# Designing a nanobody against the RecR Toprim domain

The target is the Toprim domain of recombination protein RecR from Gluconobacter oxydans.

Target sequence: GLICVVETVGDLWALERAGVHRGVYQVLGGTLSALAGLGPDDLNVRPLFERIEEGGVREVILALSATVEGATTAHWLQERLLPTGVTVTRVGHGVP

Starting nanobody, numbered sequentially rather than by an antibody scheme: QWQLVESGGGLVQAGGSLRLSCTASGFISSLSFIGWYRQTAGNEREWVAWITRKGGLYYADSVKGRFTISRDNAKNTVYLQMNSLKPEDTAVYYCAAIKSLFSDDEDNFYWGQGTPVTVSS

Modelled complex:
Amino acid sequence: GLICVVETVGDLWALERAGVHRGVYQVLGGTLSALAGLGPDDLNVRPLFERIEEGGVREVILALSATVEGATTAHWLQERLLPTGVTVTRVGHGVP
Amino acid sequence: QWQLVESGGGLVQAGGSLRLSCTASGFISSLSFIGWYRQTAGNEREWVAWITRKGGLYYADSVKGRFTISRDNAKNTVYLQMNSLKPEDTAVYYCAAIKSLFSDDEDNFYWGQGTPVTVSS
């Protein structure tokens, strides 16, 4: 399996329209933001981690925005997932 | 503080089999991931296999089809069955655990002391 992580439902629709998906999606509902006081507990990451614990996940694609907040979120997720052995791929959101 | 203790390492001829065991100080059913790394001389530790809290199985490509990870929750033990062993599998094998993917705690990743495995040609 393949899981594509996006920030919003709108991002999911954009990727569905482009026809690039080949797996399931996880919508975080936001990003990490020091300015706005948003930490990991404010993101919908539990279903992502639970699916990885179920097994069969070979790759997680981080399709988050190219903003500072998106990059911070991608880095946090990548660091958290690194020891699990799943492949983590980062791609730019909304950029061809 | 989690403690992980490995056993079952030794010398084996190429093509042979070994079974490694890892016993934990706490209930292994509470760990998000428990499994194995290995380290050859002069190299960084390499991930080998995981079994997850929910029973998910993960293997490195280099061992897939030859190694099988399993657990016995009642004995609080994880096993690595290593078949069709090659000289390249020679390493110190470490039991490893990730307590939780949700935790920010510094004490989230644990290692055993290692059990050496030598595969002779």
């Amino acid at each position: 399996g393949l899981i594509c992580v996006v920030e919003t439902v709108g991002d999911l629709w954009a990727l569905e329209r482009a026809g690039v998906h080949r797996g399931v999606y996880q919508v975080l509902g936001g990003t990490l933001s020091a300015l706005a006081g948003l930490g990991p507990d404010d993101l919908n990451v539990r279903p992502l981690f639970e699916r990885i614990e179920e097994g069969g996940v070979r790759e997680v694609i981080l399709a988050l925005s190219a903003t500072v907040e998106g990059a911070t979120t991608a880095h946090w997720l990548q660091e958290r997932l690194l020891p699990t052995g799943v492949t983590v791929t980062r791609v730019g959101h909304g950029v061809p | 503080q989690w403690q992980l203790v490995e056993s079952g390492g030794g010398l084996v001829q190429a093509g042979g089999s070994l079974r490694l065991s890892c016993t934990a100080s706490g209930f292994i059913s509470s760990l998000s991931f428990i499994g194995w790394y290995r380290q050859t001389a002069g190299n960084e530790r390499e991930w080998v296999a995981w079994i997850t809290r929910k029973g998910g199985l993960y293997y490195a490509d280099s061992v897939k089809g030859r190694f099988t990870i399993s657990r016995d929750n009642a004995k609080n033990t994880v096993y690595l069955q290593m078949n069709s062993l090659k000289p390249e599998d020679t390493a110190v094998y470490y039991c490893a655990a990730i307590k939780s993917l949700f935790s920010d705690d510094e004490d989230n990743f644990y290692w055993g002391q290692g059990t050496p495995v030598t595969v002779s040609s």

All structures and outcomes here are computed predictions, not laboratory measurements.

## CDR3 and the target's helices

Round 1 makes two binder replacements: phenylalanine 102 to glutamate and aspartate 104 to glutamine. Phe102 rests against target Arg46 and Phe49, while Asp104 forms a salt bridge with target Arg80. Predicted binding is about the same, so the starting nanobody remains the best design so far. Glu102 keeps both neighbours and pairs with Arg46, while Gln104 leaves Arg80 for target Pro40. The new salt bridge may offset the lost one.

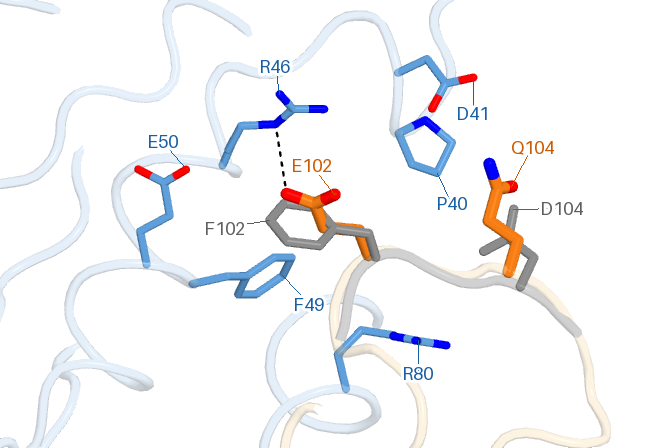
Phenylalanine 102 to glutamate and aspartate 104 to glutamine, with old side chains gray, new ones orange, and target residues, including Arg46 and Arg80, blue. The close-ups each come from a single predicted structure, whose polar contacts are dashed; the text follows the consensus of the predictions, so the two can differ.

Round 2 changes binder isoleucine 98, which lies against target Pro83 and Thr84, to threonine. The design is predicted to bind far more weakly. The model cannot place it reliably, so there are no new contacts to read. A smaller, polar side chain probably covers the nonpolar proline ring poorly.

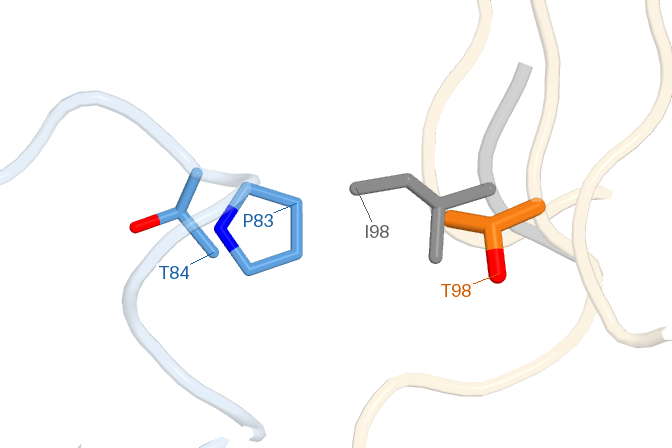
Isoleucine 98 to threonine, beside target Pro83 and Thr84.

## CDR2 and the middle of CDR3

Round 3 changes binder tyrosine 58 to leucine and glutamate 106 to proline. Tyr58, in CDR2, hydrogen-bonds to the backbone of target Ile52 and Val57 and nestles among those residues, Gly55 and Val86. Glu106, in CDR3, has no stable partner. The pair is predicted to impair binding. Leu58 only grazes target Gly55, Gly56 and Thr84, and Pro106 stays unengaged. Losing the tyrosine's bonds is the likelier cause, though proline could also alter the loop.

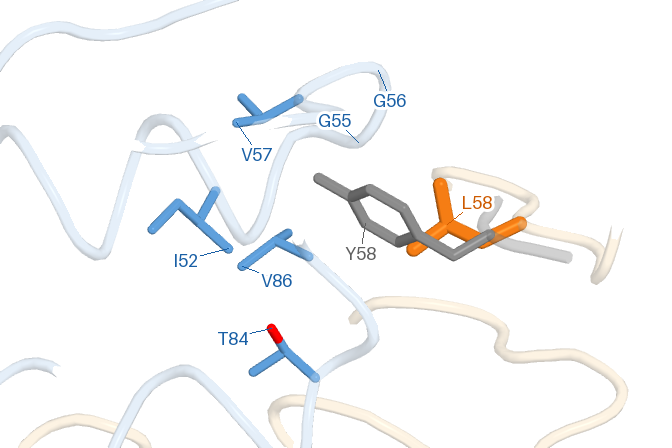
Tyrosine 58 to leucine, near target Ile52, Gly55 and Val57.

Round 4 takes binder leucine 57, a CDR2 residue with no lasting target contact, to threonine. Modelled binding is essentially unchanged, and the replacement is dropped. Threonine finds no partner either, which probably explains the tolerance.

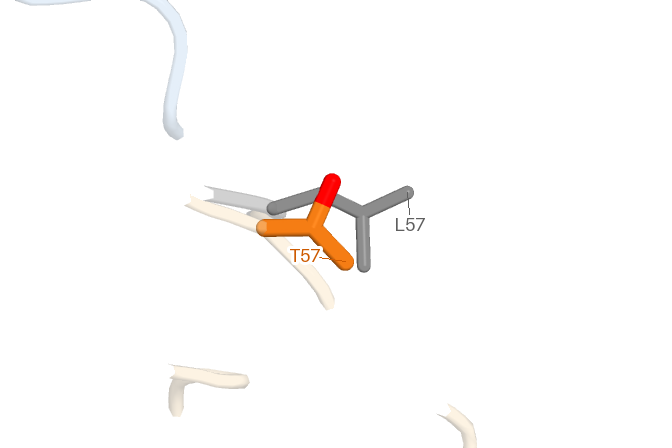
Leucine 57 to threonine, with no target residue close enough to draw.

Round 5 changes serine 100 to aspartate and leucine 101 to tryptophan in CDR3. Ser100 brushes target Arg80; Leu101 touches target Phe49 and bonds to Arg80 through its backbone. Predicted binding stays level, so neither is kept. Trp101 additionally reaches target Ile52, Glu53, Leu81 and Thr84, hydrogen-bonding to Glu53. However, Asp100 has no regular partner and binder Ser103 loses its backbone bond to Arg80, so gains and losses may cancel.

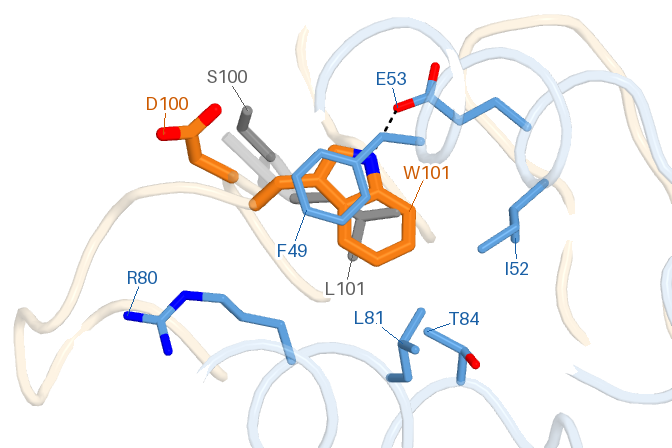
Leucine 101 to tryptophan and serine 100 to aspartate, near target Phe49, Glu53 and Arg80.

In round 6, binder lysine 54 goes to valine and aspartate 104 to tryptophan. Lys54 lies along target Glu53 and forms a salt bridge with Glu54, while Asp104 pairs with target Arg80. The model sees no real difference in binding, and both are set aside. Val54 touches only Glu53. Trp104 spreads over target Pro40, Asp41, Val45, Phe49, Trp76 and Arg80, hydrogen-bonding to Asp41. That added burial may merely repay the lost salt bridges.

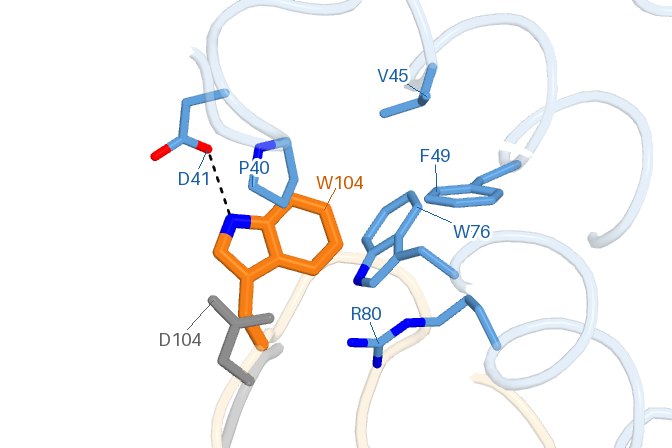
Aspartate 104 to tryptophan, among target Asp41, Phe49, Trp76 and Arg80.

Round 7 changes binder tyrosine 58 to phenylalanine, removing the hydroxyl from the side chain that bonds to target Ile52 and Val57. This is expected to hurt binding. The ring still meets target Ile52 and Gly55, but the hydrogen bonds and the contacts with Val57 and Val86 disappear. The hydroxyl seems to anchor the ring against the target's backbone.

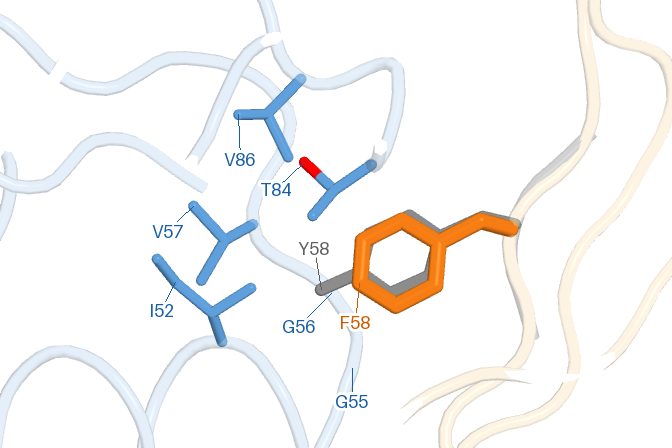
Tyrosine 58 to phenylalanine, near target Ile52, Val57 and Val86.

Round 8 combines tryptophan 50 to tyrosine with tyrosine 58 to phenylalanine, both in CDR2. Trp50 covers target Thr84 and bonds to the backbone of Pro83 and Thr84, while Tyr58 holds target Ile52 and Val57. By the model, this design is far less likely to bind, and it has no dependable placement. The drop exceeds that for Phe58 alone, suggesting that tyrosine cannot reproduce the tryptophan's reach and bonding geometry.

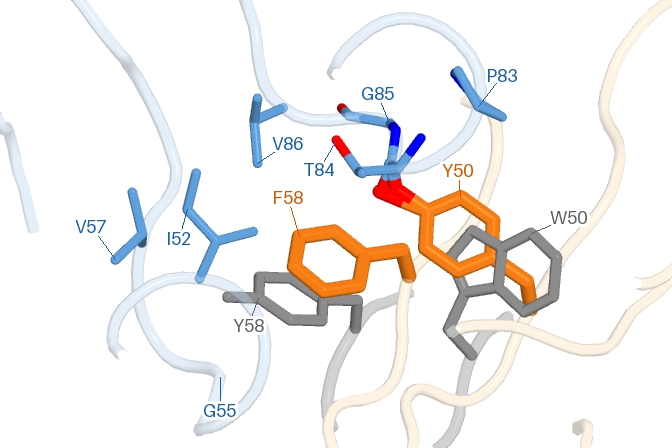
Tryptophan 50 to tyrosine and tyrosine 58 to phenylalanine, near target Ile52, Val57, Pro83 and Thr84.

## Around target Phe49 and Glu53

Round 9 changes binder phenylalanine 102, which leans on target Arg46 and Phe49, to serine. Binding is predicted to hold steady, and serine is not adopted. It retains only the Phe49 contact, so the aromatic ring appears dispensable here.

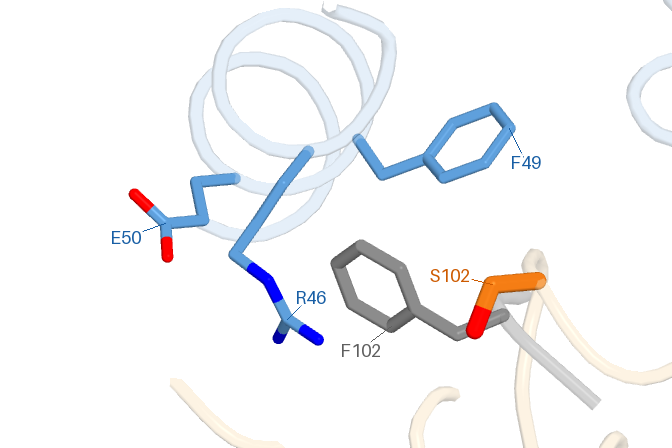
Phenylalanine 102 to serine, beside target Arg46 and Phe49.

Round 10 changes binder leucine 101, with its contact to target Phe49 and backbone bond to Arg80, to isoleucine. The result is predicted to bind more weakly. Ile101 touches target Phe49 and Thr84 but loses the bond. Branching near the backbone may shift the loop, although round 6 loses that same bond without a net penalty, so the contacts do not fully explain this.

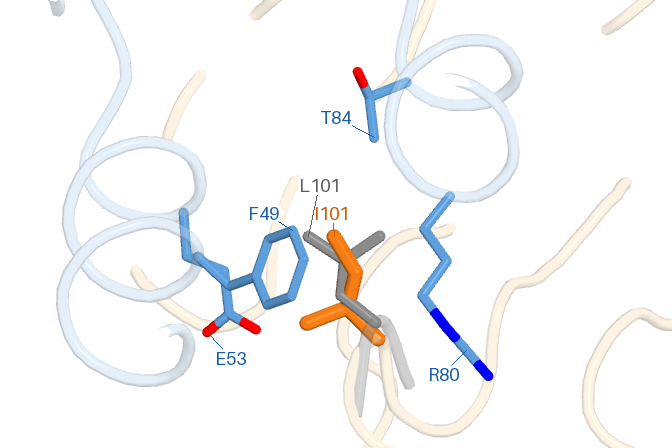
Leucine 101 to isoleucine, near target Phe49, Arg80 and Thr84.

Round 11 takes binder lysine 54, the salt-bridge partner of target Glu54, to arginine. Expected binding hardly moves, so lysine stays. Arg54 lies along target Glu50, Glu53 and Glu54 without a salt bridge. Binder Gly56 gains a backbone bond to Glu53, while binder Leu101 and Ser103 lose theirs to target Arg80, perhaps an even trade overall.

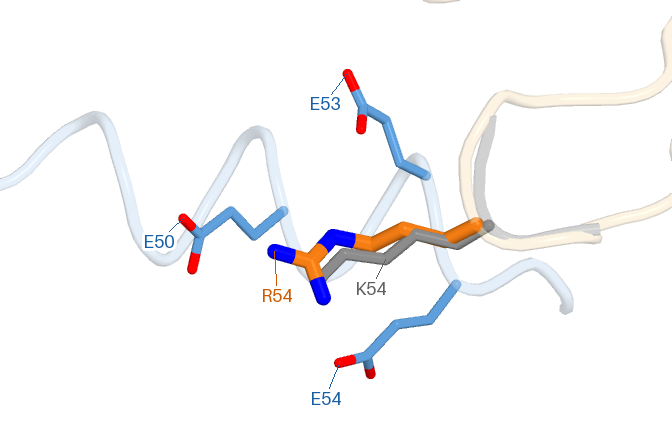
Lysine 54 to arginine, beside target Glu50, Glu53 and Glu54.

Round 12 changes serine 32 to tyrosine in CDR1 and arginine 53 to lysine in CDR2. Both original residues engage target Glu53, serine by a hydrogen bond and arginine by a salt bridge. The pair is predicted to impair binding severely, and no trustworthy complex emerges. Tyrosine may crowd the site, or lysine may reach the glutamate poorly; their effects cannot be separated.

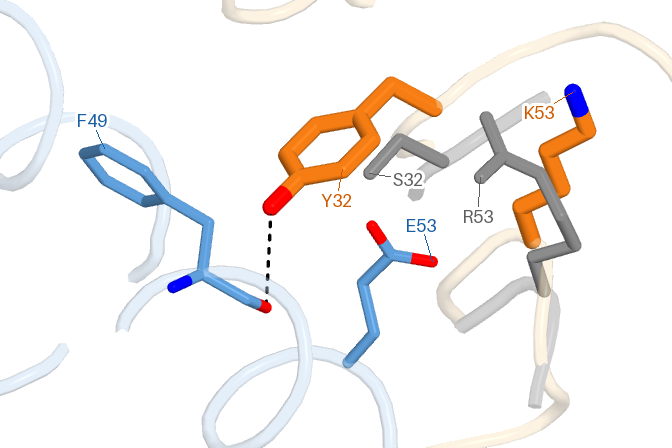
Serine 32 to tyrosine and arginine 53 to lysine, near target Phe49 and Glu53.

Round 13 changes binder glycine 55 to serine and phenylalanine 102 to methionine. The glycine, in CDR2, skims target Glu53, and Phe102 sits against target Arg46 and Phe49. This design is predicted to bind more tightly and becomes the best design so far. Met102 keeps those neighbours and adds target Val45. Ser55 still only skims Glu53, but binder Gly56 now bonds to it backbone to backbone. Flexible methionine may fit the helix better, or serine may steady CDR2; neither is tested alone.

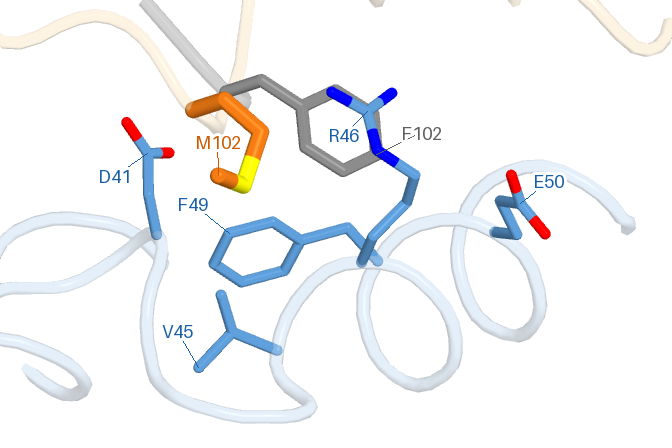
Phenylalanine 102 to methionine, beside target Val45, Arg46 and Phe49.

## The target's Val57 loop and Arg80 helix

Building on Ser55 and Met102, round 14 changes binder tyrosine 58 to valine and asparagine 108 to isoleucine. Tyr58 still bonds to target Ile52 and Val57, while Asn108, in CDR3, scarcely reaches target Arg80. The combination is expected to hurt binding. Ile108 settles against Arg80, but Val58 touches only target Gly55, and binder Gly56 loses its backbone bond. The CDR2 losses probably outweigh any gain at 108.

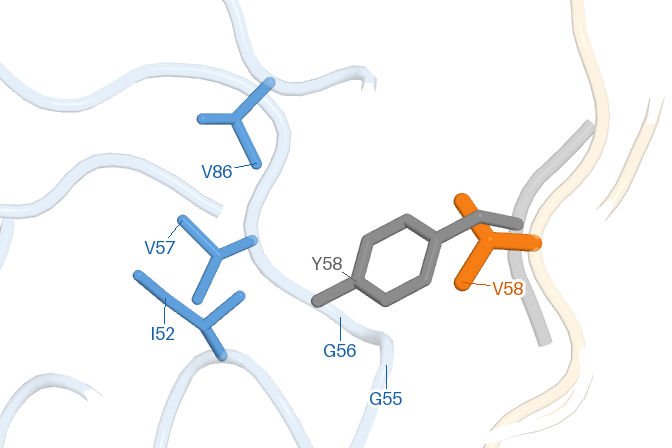
Tyrosine 58 to valine, near target Ile52, Gly55 and Val57.

Round 15 changes only binder tyrosine 58, the partner of target Ile52 and Val57, to leucine. By the model, it is less likely to bind than the best design so far. Leu58 makes only glancing contacts, and the links from binder Gly56 to target Glu53 and from binder Asp104 to target Arg80 vanish. This suggests that leucine could account for round 3 by itself.

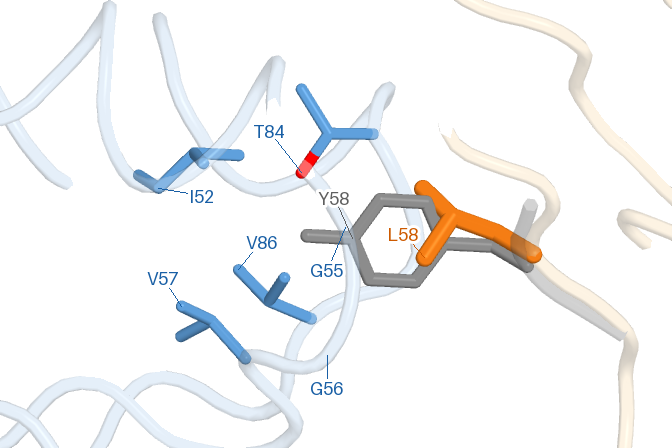
Tyrosine 58 to leucine, near target Gly55, Gly56 and Thr84.

Round 16 changes only binder asparagine 108, in faint contact with target Arg80, to phenylalanine. It is predicted to improve binding and is carried forward. Phe108 lies against target Arg80 and Pro83, and binder Asp105 takes over the Arg80 salt bridge from Asp104. Binder Phe33 and Met102 reach target Ile52 and Asp41 respectively, though binder Gly56 loses its backbone bond. A flat ring plausibly covers arginine and proline better than a small amide does.

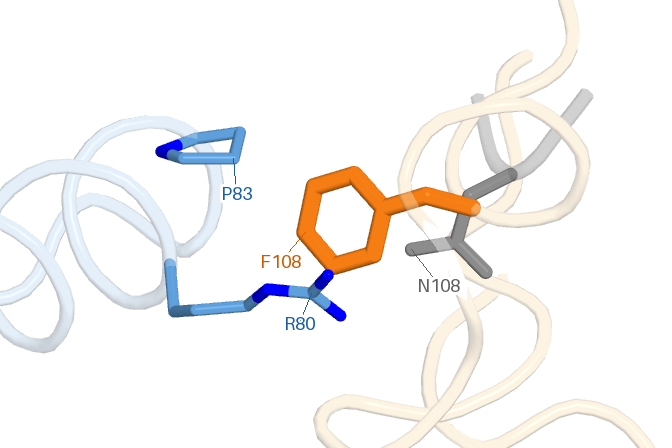
Asparagine 108 to phenylalanine, beside target Arg80 and Pro83.

Round 17 changes binder serine 32 to lysine and tyrosine 58 to isoleucine. Ser32 hydrogen-bonds to target Glu53, and Tyr58 to target Ile52 and Val57. The design is predicted to bind more weakly. Lys32 forms a salt bridge with Glu53, but binder Arg53 loses its own, and Ile58 meets only target Gly55. Exchanging charged partners apparently cannot compensate for the missing tyrosine.

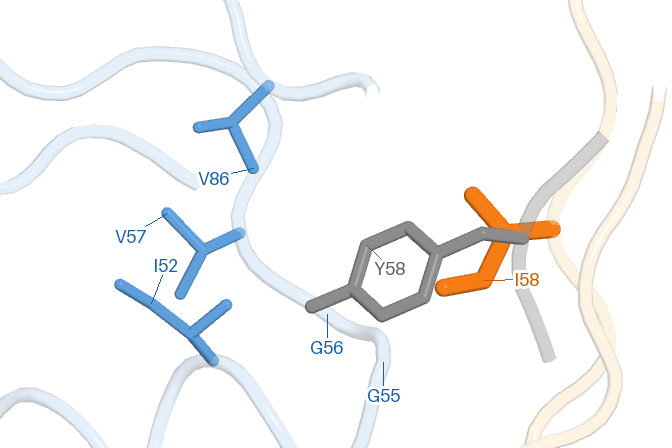
Tyrosine 58 to isoleucine, near target Ile52, Gly55 and Val57.

Round 18 changes binder tryptophan 50 to glutamine and serine 103 to tyrosine. Trp50 bonds to target Pro83 and Thr84, and the Ser103 backbone to target Arg80. This is expected to hurt binding badly. Tyr103 preserves its bond, while Gln50 still touches Thr84 but bonds only to Pro83. Binder Lys54 and Asp105 also lose their salt bridges. As in round 8, losing the indole is the main suspect, though it is never removed alone.

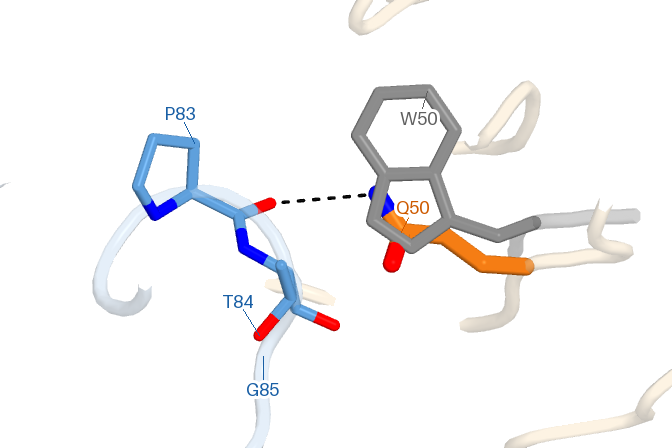
Tryptophan 50 to glutamine, beside target Pro83, Thr84 and Gly85.

## The whole interface

The best design overall comes from round 16 and carries glycine 55 to serine, phenylalanine 102 to methionine and asparagine 108 to phenylalanine. It is predicted to bind far more tightly than the start, with moderate confidence in the modelled interface.

Final sequence: QWQLVESGGGLVQAGGSLRLSCTASGFISSLSFIGWYRQTAGNEREWVAWITRKSGLYYADSVKGRFTISRDNAKNTVYLQMNSLKPEDTAVYYCAAIKSLMSDDEDFFYWGQGTPVTVSS

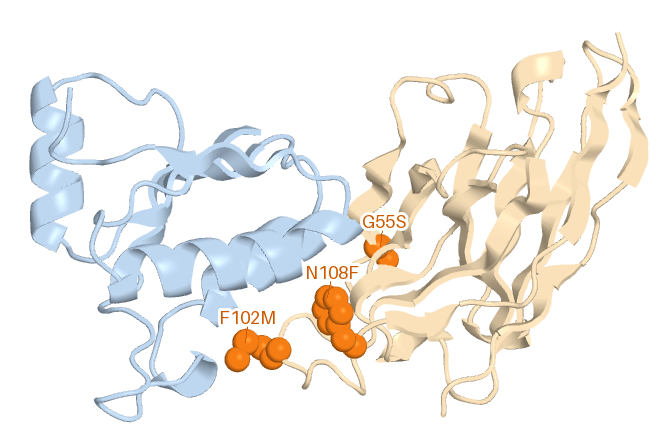
The final complex, with the target pale blue, the binder pale orange and the replaced side chains as orange spheres.

The predictions favor a binder that hydrogen-bonds to the target's exposed backbone through aromatic side chains: Tyr58, hydroxyl included, and probably Trp50. They also favor nonpolar cover for target Pro83 from binder Ile98 and Phe108, and leucine over isoleucine at 101, against target Phe49. Binder Ser32 and Arg53 are best kept together as polar partners for target Glu53. Position 102 is tolerant, with methionine favored alongside Ser55.

The predictions argue against replacing Tyr58, putting a small polar residue at 98 or shrinking Trp50. Extra bulk is no guarantee either: designs with tryptophan at 101 or 104 touch more of the target without better predicted binding.